# A helical minibinder against a bacterial TIGR01777 family protein

The starting design is a 76-residue minibinder that lays two helices against a bacterial TIGR01777 family protein. Every structure and effect described here comes from computation rather than experiment.

Target: MSRKVILPGGSGFLGQALAKDLVSRDYEVTVLTRGEEKTEEKVRYVRWDGRNLDDWVTELEGAEAIVNFTGRSVNCLYTRKNREEIMNSRLDSVRALHHALRQCQQPPKVFIQAGSLAIFGDTREECDEEAPHGEGFSVEVCQRWEEAFFAENHPQTRQVLLRIGFVLGRDGGALEPLSKLARYGLGGKIGSGEQYISWIHLEDLNAMIRYALDHPLEGIYNATGPAPVTNESFMAALRKAMGKGWAPPAPAPLVRLGAVLVMRADPGLALTGRNCIPKRFQEAGFHFRHTDLEETLRELV

Starting binder: MNYWERLMAFLKDPMREYREERRRKEEAGLSEDEAEEIADLDAALKEEFLNFAESLERAGGNPEVIRYMRETAAQF

Predicted complex (target, then binder):
């Protein structure tokens, strides 16, 4: 029998990558989206506004898993309105999914929630899953998000939360703006360069999700690669992968101005970071395929 | 190109695009949401240009660049 996986909010970068990976492995994949209903490349798309229960709830019956990616992008200015949308889109989706699970007669066996390493704030201290949380808006979002996810237990459904790191993939994601800077000769260390990038190859993230389907994982996992690097080291590796020589540092004031003017995004996305290790995945014996940053970047750029 | 030339090239189009976008919205009549968004973006840009000027001044930077940043900030 086909293994069915439901991907709420699966129309974005991470969700599409996972959908493609699962289809290639003969999973039956249904994406819940605000967009057009269709079947494309063996993925079925069902409409959902991200907050209300509707006919889509029947998609959960007999499914093996939910992997929830729903949430307004954080790549914006953190105005009052945008902060509310970032927060509410995440909380509404999780609460709706809990409500839908209560209605299921044959609920999914596992509910996987995409979270973020941003919960640790800006820190150079090594962070496993037990490390203290940081401070700020992004931390508050992550904290309330996790609280909402764990506010209900479901007797037939395991719950796994993945605190996702800086995902490296081709043709999108967070690597693209950094590659653009390097192409313009502006690929030097950003600010002090001491902030960490806890990176993971997209293939390893997909493998972690499949691992959570196949093993009795429960609770919170740092979904990141085992070799976090400083921004300075990351940018040096990126320049090398692109065949670029040394580039001068980008001073923090310039980075802040560029983030606001060019990217219309919060400067903290470039100027802060956290030093995270995937301790629980390592203890479980998860095998990482991509642990060498230079080799990874040569593949992806 | 030296670093300042690269910086000016990087900012040229985004500054022009923002000024044009703002003009179009103002001519069309701002909604309450649009007015709030513009005010938030202007405040953020003003702050960042002033921060840049202050950082250069503390480092003994080029007075002409410092002046440019402060004059630009005053436009928001």
């Amino acid at each position: 029998m086909s293994r069915k996986v439901i991907l709420p909010g699966g129309s974005g970068f991470l969700g599409q990558a996972l959908a493609k990976d699962l289809v290639s492995r003969d999973y039956e994949v249904t994406v819940l989206t605000r967009g057009e209903e269709k079947t494309e490349e063996k993925v079925r798309y069902v409409r959902w506004d991200g907050r209300n229960l509707d006919d889509w709830v029947t998609e959960l019956e007999g499914a093996e898993a939910i992997v929830n990616f729903t949430g307004r992008s954080v790549n914006c200015l953190y105005t009052r309105k945008n902060r509310e949308e970032i927060m509410n889109s995440r909380l509404d989706s999780v609460r709706a999914l809990h409500h839908a699970l209560r209605q299921c007669q044959q609920p999914p066996k596992v509910f996987i929630q995409a979270g973020s390493l941003a919960i640790f704030g800006d820190t150079r201290e090594e962070c496993d899953e037990e490390a203290p949380h940081g401070e700020g808006f992004s931390v508050e979002v992550c904290q309330r998000w996790e609280e909402a996810f764990f506010a209900e237990n479901h007797p037939q459904t395991r719950q796994v939360l993945l605190r996702i790191g800086f995902v490296l993939g081709r043709d999108g994601g967070a690597l693209e703006p950094l590659s653009k800077l390097a192409r313009y000769g502006l690929g030097g260390k950003i600010g002090s360069g001491e902030q960490y990038i806890s990176w993971i190859h997209l293939e390893d993230l997909n493998a972690m999700i499949r691992y959570a389907l196949d093993h009795p994982l429960e609770g919170i996992y740092n979904a990141t690669g085992p070799a976090p690097v400083t921004n300075e080291s990351f940018m040096a590796a990126l320049r090398k992968a692109m065949g670029k020589g040394w580039a001068p540092p980008a001073p923090a004031p310039l980075v802040r101005l560029g983030a606001v003017l060019v990217m219309r995004a919060d400067p903290g996305l470039a100027l802060t970071g956290r030093n995270c290790i995937p301790k629980r995945f390592q203890e479980a014996g998860f095998h990482f395929r991509h642990t060498d940053l230079e080799e990874t970047l040569r593949e992806l750029v | 190109m030296n670093y300042w030339e690269r910086l000016m090239a990087f900012l040229k189009d985004p500054m022009r695009e923002y000024r044009e976008e703002r003009r179009r919205k103002e001519e069309a009549g701002l909604s309450e949401d649009e007015a709030e968004e513009i005010a938030d973006l202007d405040a953020a840009l003003k702050e960042e240009f002033l921060n840049f000027a202050e950082s250069l001044e503390r480092a003994g930077g080029n007075p002409e660049v410092i002046r440019y940043m402060r004059e630009t900030a005053a436009q928001f």

Both helices meet a largely hydrophobic target helix running from P253 to V262. Binder helix 1 contributes L7, L11, P14 and M15, while its F10 reaches across to target L181 and L186. Helix 2 contributes L45, E48, F49, F52 and S55, and its L41 lies against target L77 and R264. Around the edge, binder E21, D33, E36 and E48 form salt bridges with target R264, K81, R80 and R256, respectively.

Each round makes substitutions in the reference, the best design so far, and is compared with it.

## The connecting loop and the flanks of the interface

Round 1 changes L to G at position 30, which is predicted to be neutral. Neither residue makes steady contact with the target from this loop between the helices. Binder Y3 picks up target L186, but the starting design remains the reference.

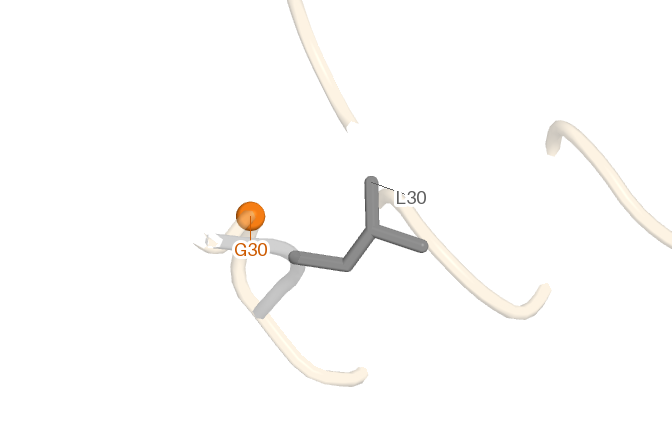
L to G at position 30, old binder overlaid on the new pose, with the old side chain gray, the new orange and no target residue (blue in the close-ups) near enough to draw. These views use one predicted model apiece and draw its polar contacts as dashes; the text follows the consensus of the predictions, so the two can differ.

With L to A at position 41 in round 2, the modelled interface deteriorates sharply. The leucine's contacts with target L77 and R264 vanish, and the binder adopts a different pose. A methyl group is probably too short to bridge those residues.

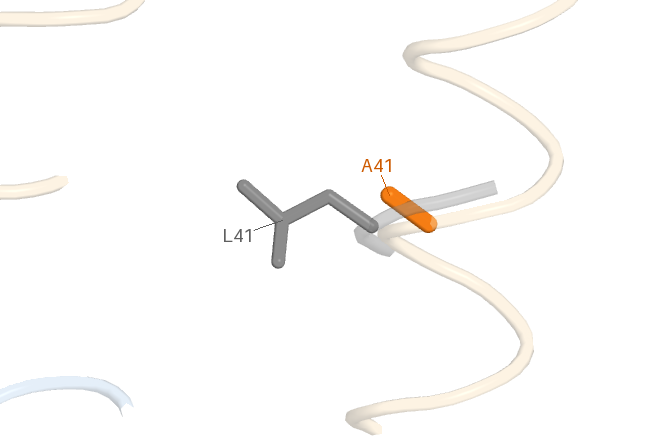
L to A at position 41, old binder overlaid on the new pose, with no target residue near enough to draw.

Round 3 combines L to K at position 41 with S to N at position 55 and ranks lower. The pose changes again, and neither new residue holds a contact, including the one S55 made with target P253. Lysine may be unwelcome beside the positive target R264, though the two effects cannot be separated.

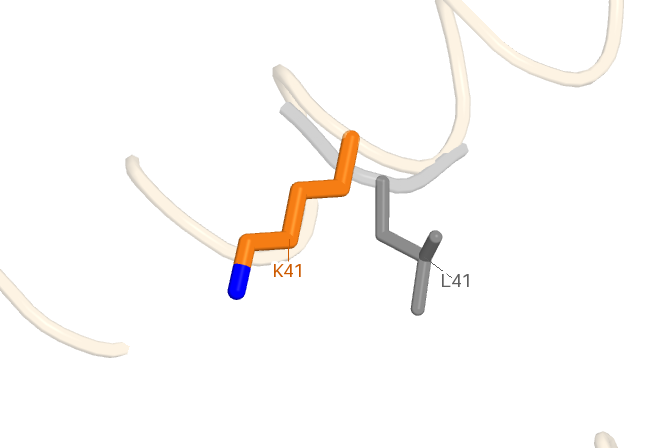
L to K at position 41, old binder overlaid on the new pose, with no target residue within drawing range.

Round 4 pairs L to N at position 7 with D to S at position 33, and is predicted to be strongly deleterious. N7 still touches target L254, but offers a polar amide to a hydrophobic partner. S33 reduces the salt bridge with target K81 to a hydrogen bond. Either could be costly.

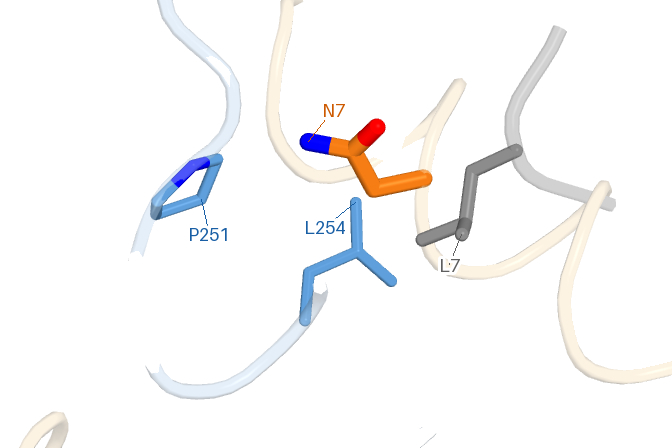
L to N at position 7, with target P251 and L254.

In round 5, D to N at position 40 ranks far lower. The aspartate rested against target T79, whereas the variant cannot be placed with confidence. That contact hardly explains the result; the lost charge may matter near target R80 and K81.

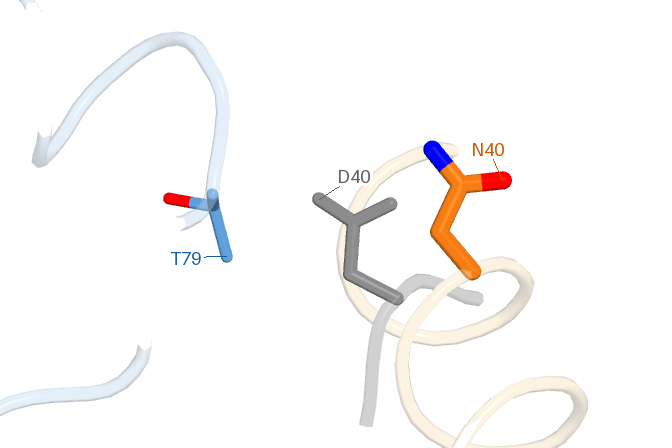
D to N at position 40 beside target T79, with the variant overlaid on the earlier pose.

## Along the target helix from P253 to V262

Round 6 brings L to A at position 11 and E to I at position 48, and the modelled interface deteriorates badly. A11 only grazes target L257, which the leucine covered. I48 keeps its contacts with target R256, L257 and V260 but cannot form the salt bridge to R256, and binder L41 loses target R264. The cost could lie with either substitution.

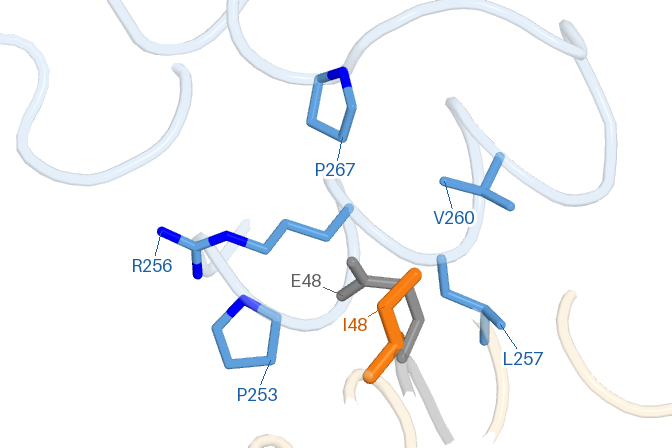
E to I at position 48, with target P253, R256, L257, V260 and P267.

R to E at position 6 with F to Y at position 52, in round 7, ranks much lower. R6 had no steady partner, while F52 sat against target P253, L254 and L257. The variant has no reliable placement, so its contacts cannot be read.

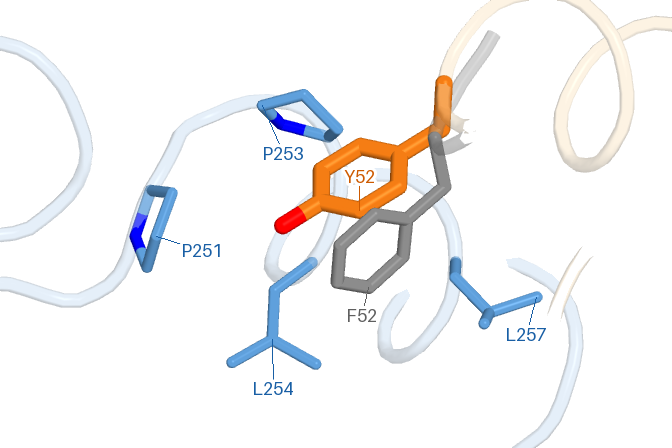
F to Y at position 52, variant overlaid on the earlier pose, with target P251, P253, L254 and L257.

Round 8 makes F to Y at position 52 alone, and it too is predicted to be strongly deleterious. The binder shifts pose, leaving the tyrosine against target P251 instead. The hydrophobic patch seems to accommodate a hydroxyl poorly, which could suffice to explain round 7.

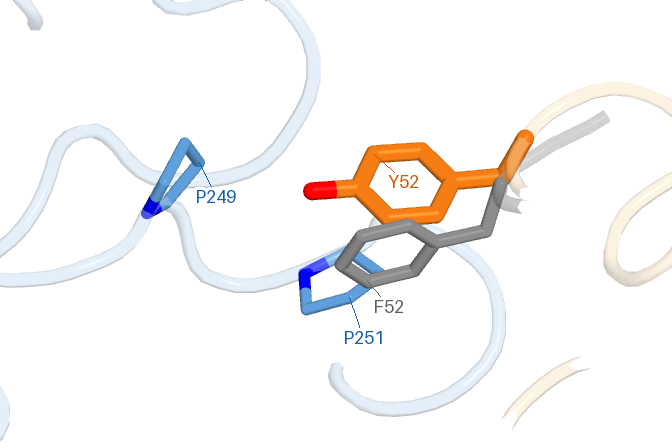
F to Y at position 52, old binder overlaid on the new pose, with target P249 and P251.

For F to I at position 52 in round 9, the ranking falls a long way. Isoleucine retains target P253 and L257 but misses L254. Hydrophobicity alone appears insufficient without the broad face of the ring.

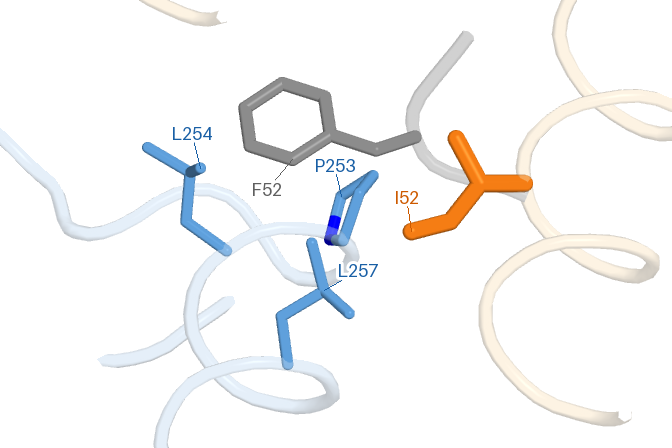
F to I at position 52, with target P253, L254 and L257.

Round 10 changes E to P at position 36 and L to I at position 45, and ranks far lower. E36 paired with target R80 and L45 lay on target V260 and L261; now the pose is uncertain. Proline disrupts helical hydrogen bonding and isoleucine favors helices less than leucine, so either may unsettle helix 2.

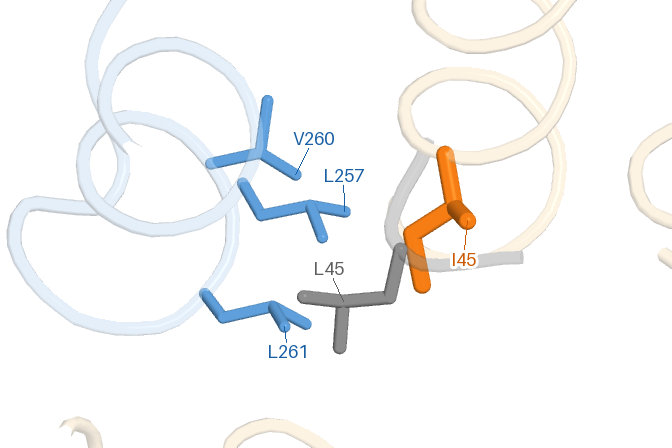
L to I at position 45, with target L257, V260 and L261.

## The start of helix 1 and the face of helix 2

With R to N at position 6 in round 11, the modelled interface improves. Where arginine found no steady partner, asparagine lies against target Y184 and hydrogen-bonds to its backbone. Binder Y3, A9 and F10 also gain target L186, Y184 and K180, respectively. The shorter, neutral side chain plausibly lets helix 1 settle closer. This design becomes the reference.

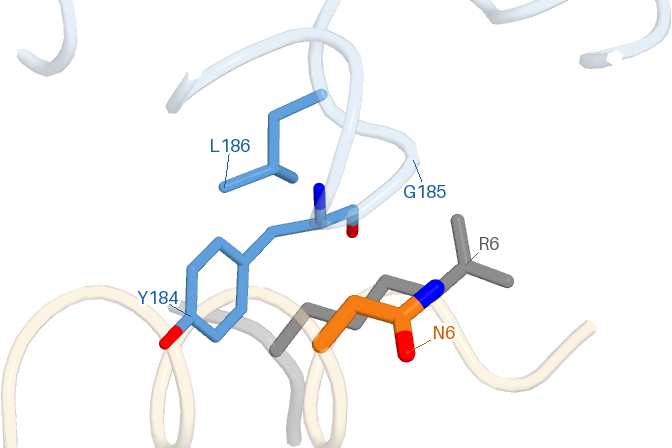
R to N at position 6, with target Y184, G185 and L186.

Round 12 applies N to R at position 6 and F to L at position 52, and ranks much lower. Binder positions 6 and 9 release target Y184, and F10 loses target K180 and L181. L52 keeps only target L254. The reversal removes a known gain, so the leucine's share is uncertain.

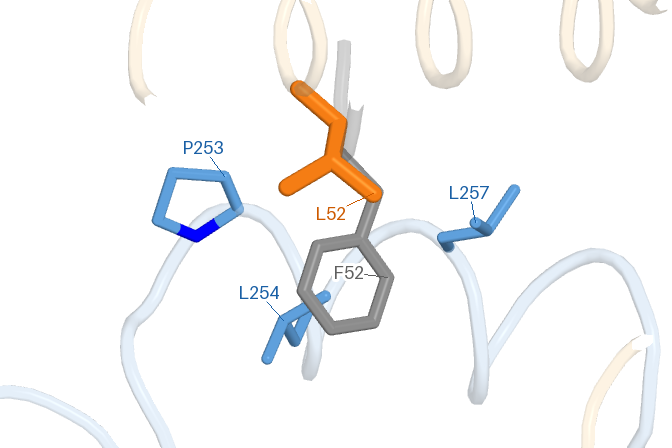
F to L at position 52, with target P253, L254 and L257.

L to I at position 41, in round 13, is predicted to be deleterious. Isoleucine holds target L77 but not R264. Binder E36 regains target R80, while Y3 and N6 lose target L186 and Y184. As with alanine and lysine, the result suggests that leucine's reach to both partners matters.

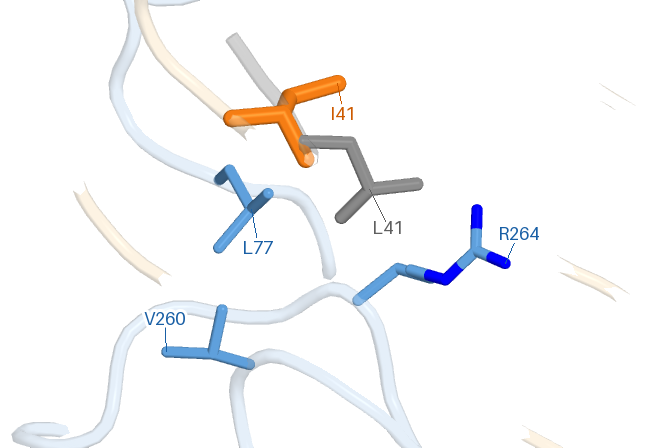
L to I at position 41, with target L77, V260 and R264.

Round 14 combines L to I at position 45 with F to I at position 52, and the modelled interface deteriorates steeply. Both isoleucines keep their predecessors' partners, so local contacts explain little. Binder L11 and A44 lose target L257 and L77, while Y3 gains target L254. Isoleucine at 52 was already costly alone, leaving position 45 unresolved.

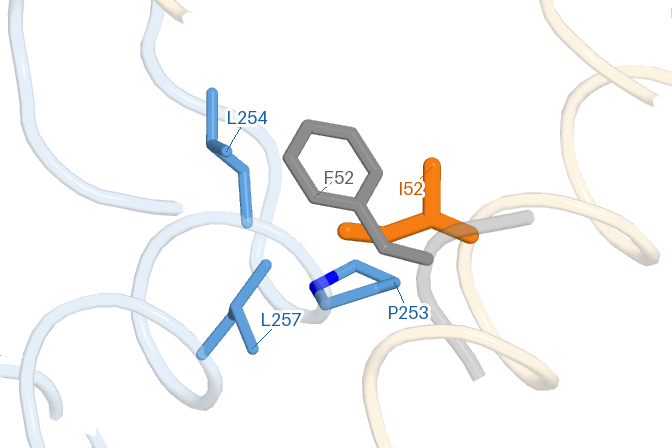
F to I at position 52, shown with target P253, L254 and L257.

## The central turns of both helices

Round 15 introduces M to S at position 1 and P to S at position 14, and ranks far higher. Position 1 has no steady contact either way. S14 keeps target L261, gives up V262 and hydrogen-bonds to K180. Binder D13 gains a salt bridge to target K180 and a hydrogen bond to Y184, and F10 adds target L254. The N6 hydrogen bond is lost, as are the contacts of binder L11 with target L257 and binder D40 with target T79.

Removing proline may let helix 1 present its polar groups better, although neither substitution is tested alone. Both enter the new reference.

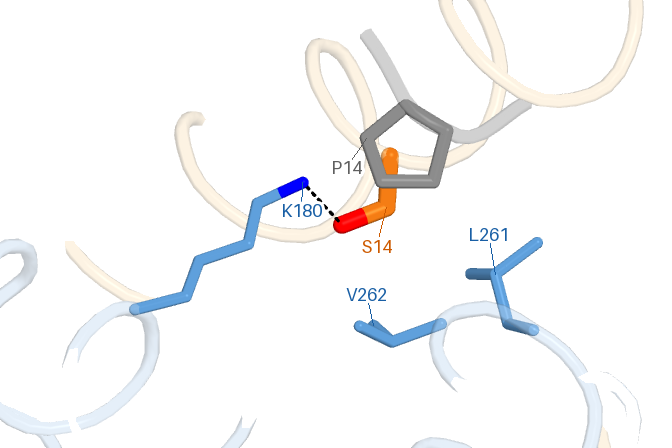
P to S at position 14, with target K180, L261 and V262.

In round 16, F to A at position 10 is predicted to be severely deleterious. The ring touched target K180, L181, Y184, L186, L254 and V262; alanine holds none of them. Binder N6 and A9 leave target Y184, and the D13 salt bridge breaks. Contacts regained by binder L7, L11 and E36 do not compensate, suggesting that F10 anchors helix 1.

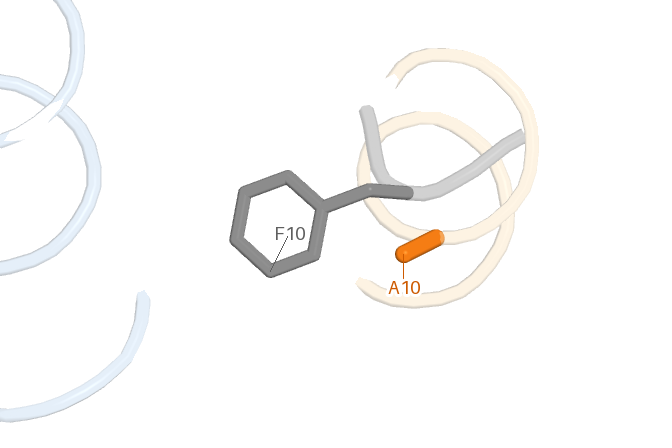
F to A at position 10, old binder overlaid on the new pose, with no target residue near enough to draw.

Round 17 makes E to Q at position 48 and F to M at position 49, and the ranking is essentially unchanged. Q48 stays against target R256, L257 and P267 without the salt bridge, and M49 only brushes L257. Binder N6 recovers its hydrogen bond, and L7 replaces F10 on target L254. The charge at 48 and the ring at 49 therefore look dispensable together, but the reference stands.

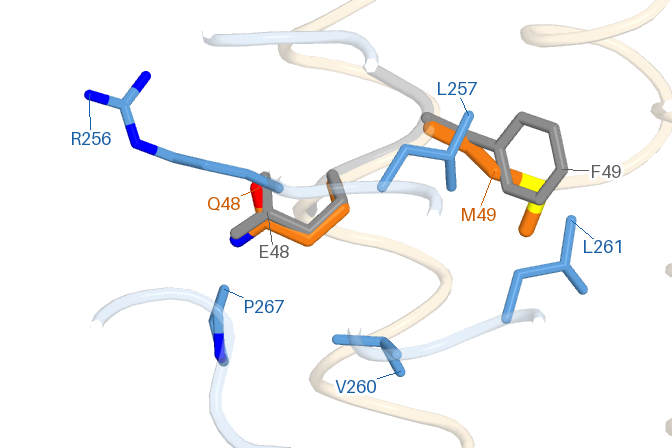
E to Q at position 48 and F to M at position 49, with target R256, L257, V260, L261 and P267.

## The interface as a whole

The best design comes from round 15 and carries S1, N6 and S14. It ranks far above the start, with a confidently predicted interface.

Final binder: SNYWENLMAFLKDSMREYREERRRKEEAGLSEDEAEEIADLDAALKEEFLNFAESLERAGGNPEVIRYMRETAAQF

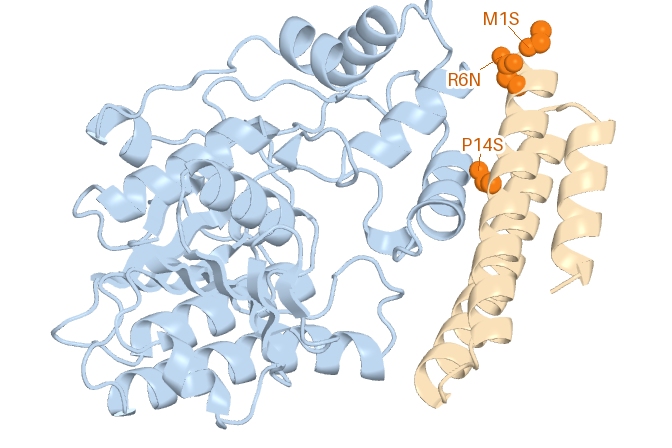
The final complex, target pale blue and binder pale orange, with side chains that differ from the start as orange spheres.

The predictions favor three hydrophobic anchors on the binder: phenylalanine at 10 among target L181, Y184 and L186; phenylalanine at 52 on target P253, L254 and L257; and leucine at 41 between target L77 and R264. They disfavor shortening these residues, exchanging 41 or 52 for isoleucine, or adding a hydroxyl at 52.

Near target K180 and Y184, they favor compact polar residues on helix 1: asparagine rather than arginine at 6, aspartate at 13 and probably serine rather than proline at 14. The aspartate at 40 is also worth keeping. Binder L7, L11, D33, E36 and L45 change only in pairs, so retaining them is a precaution, while positions 30, 48 and 49 tolerate at least some variation.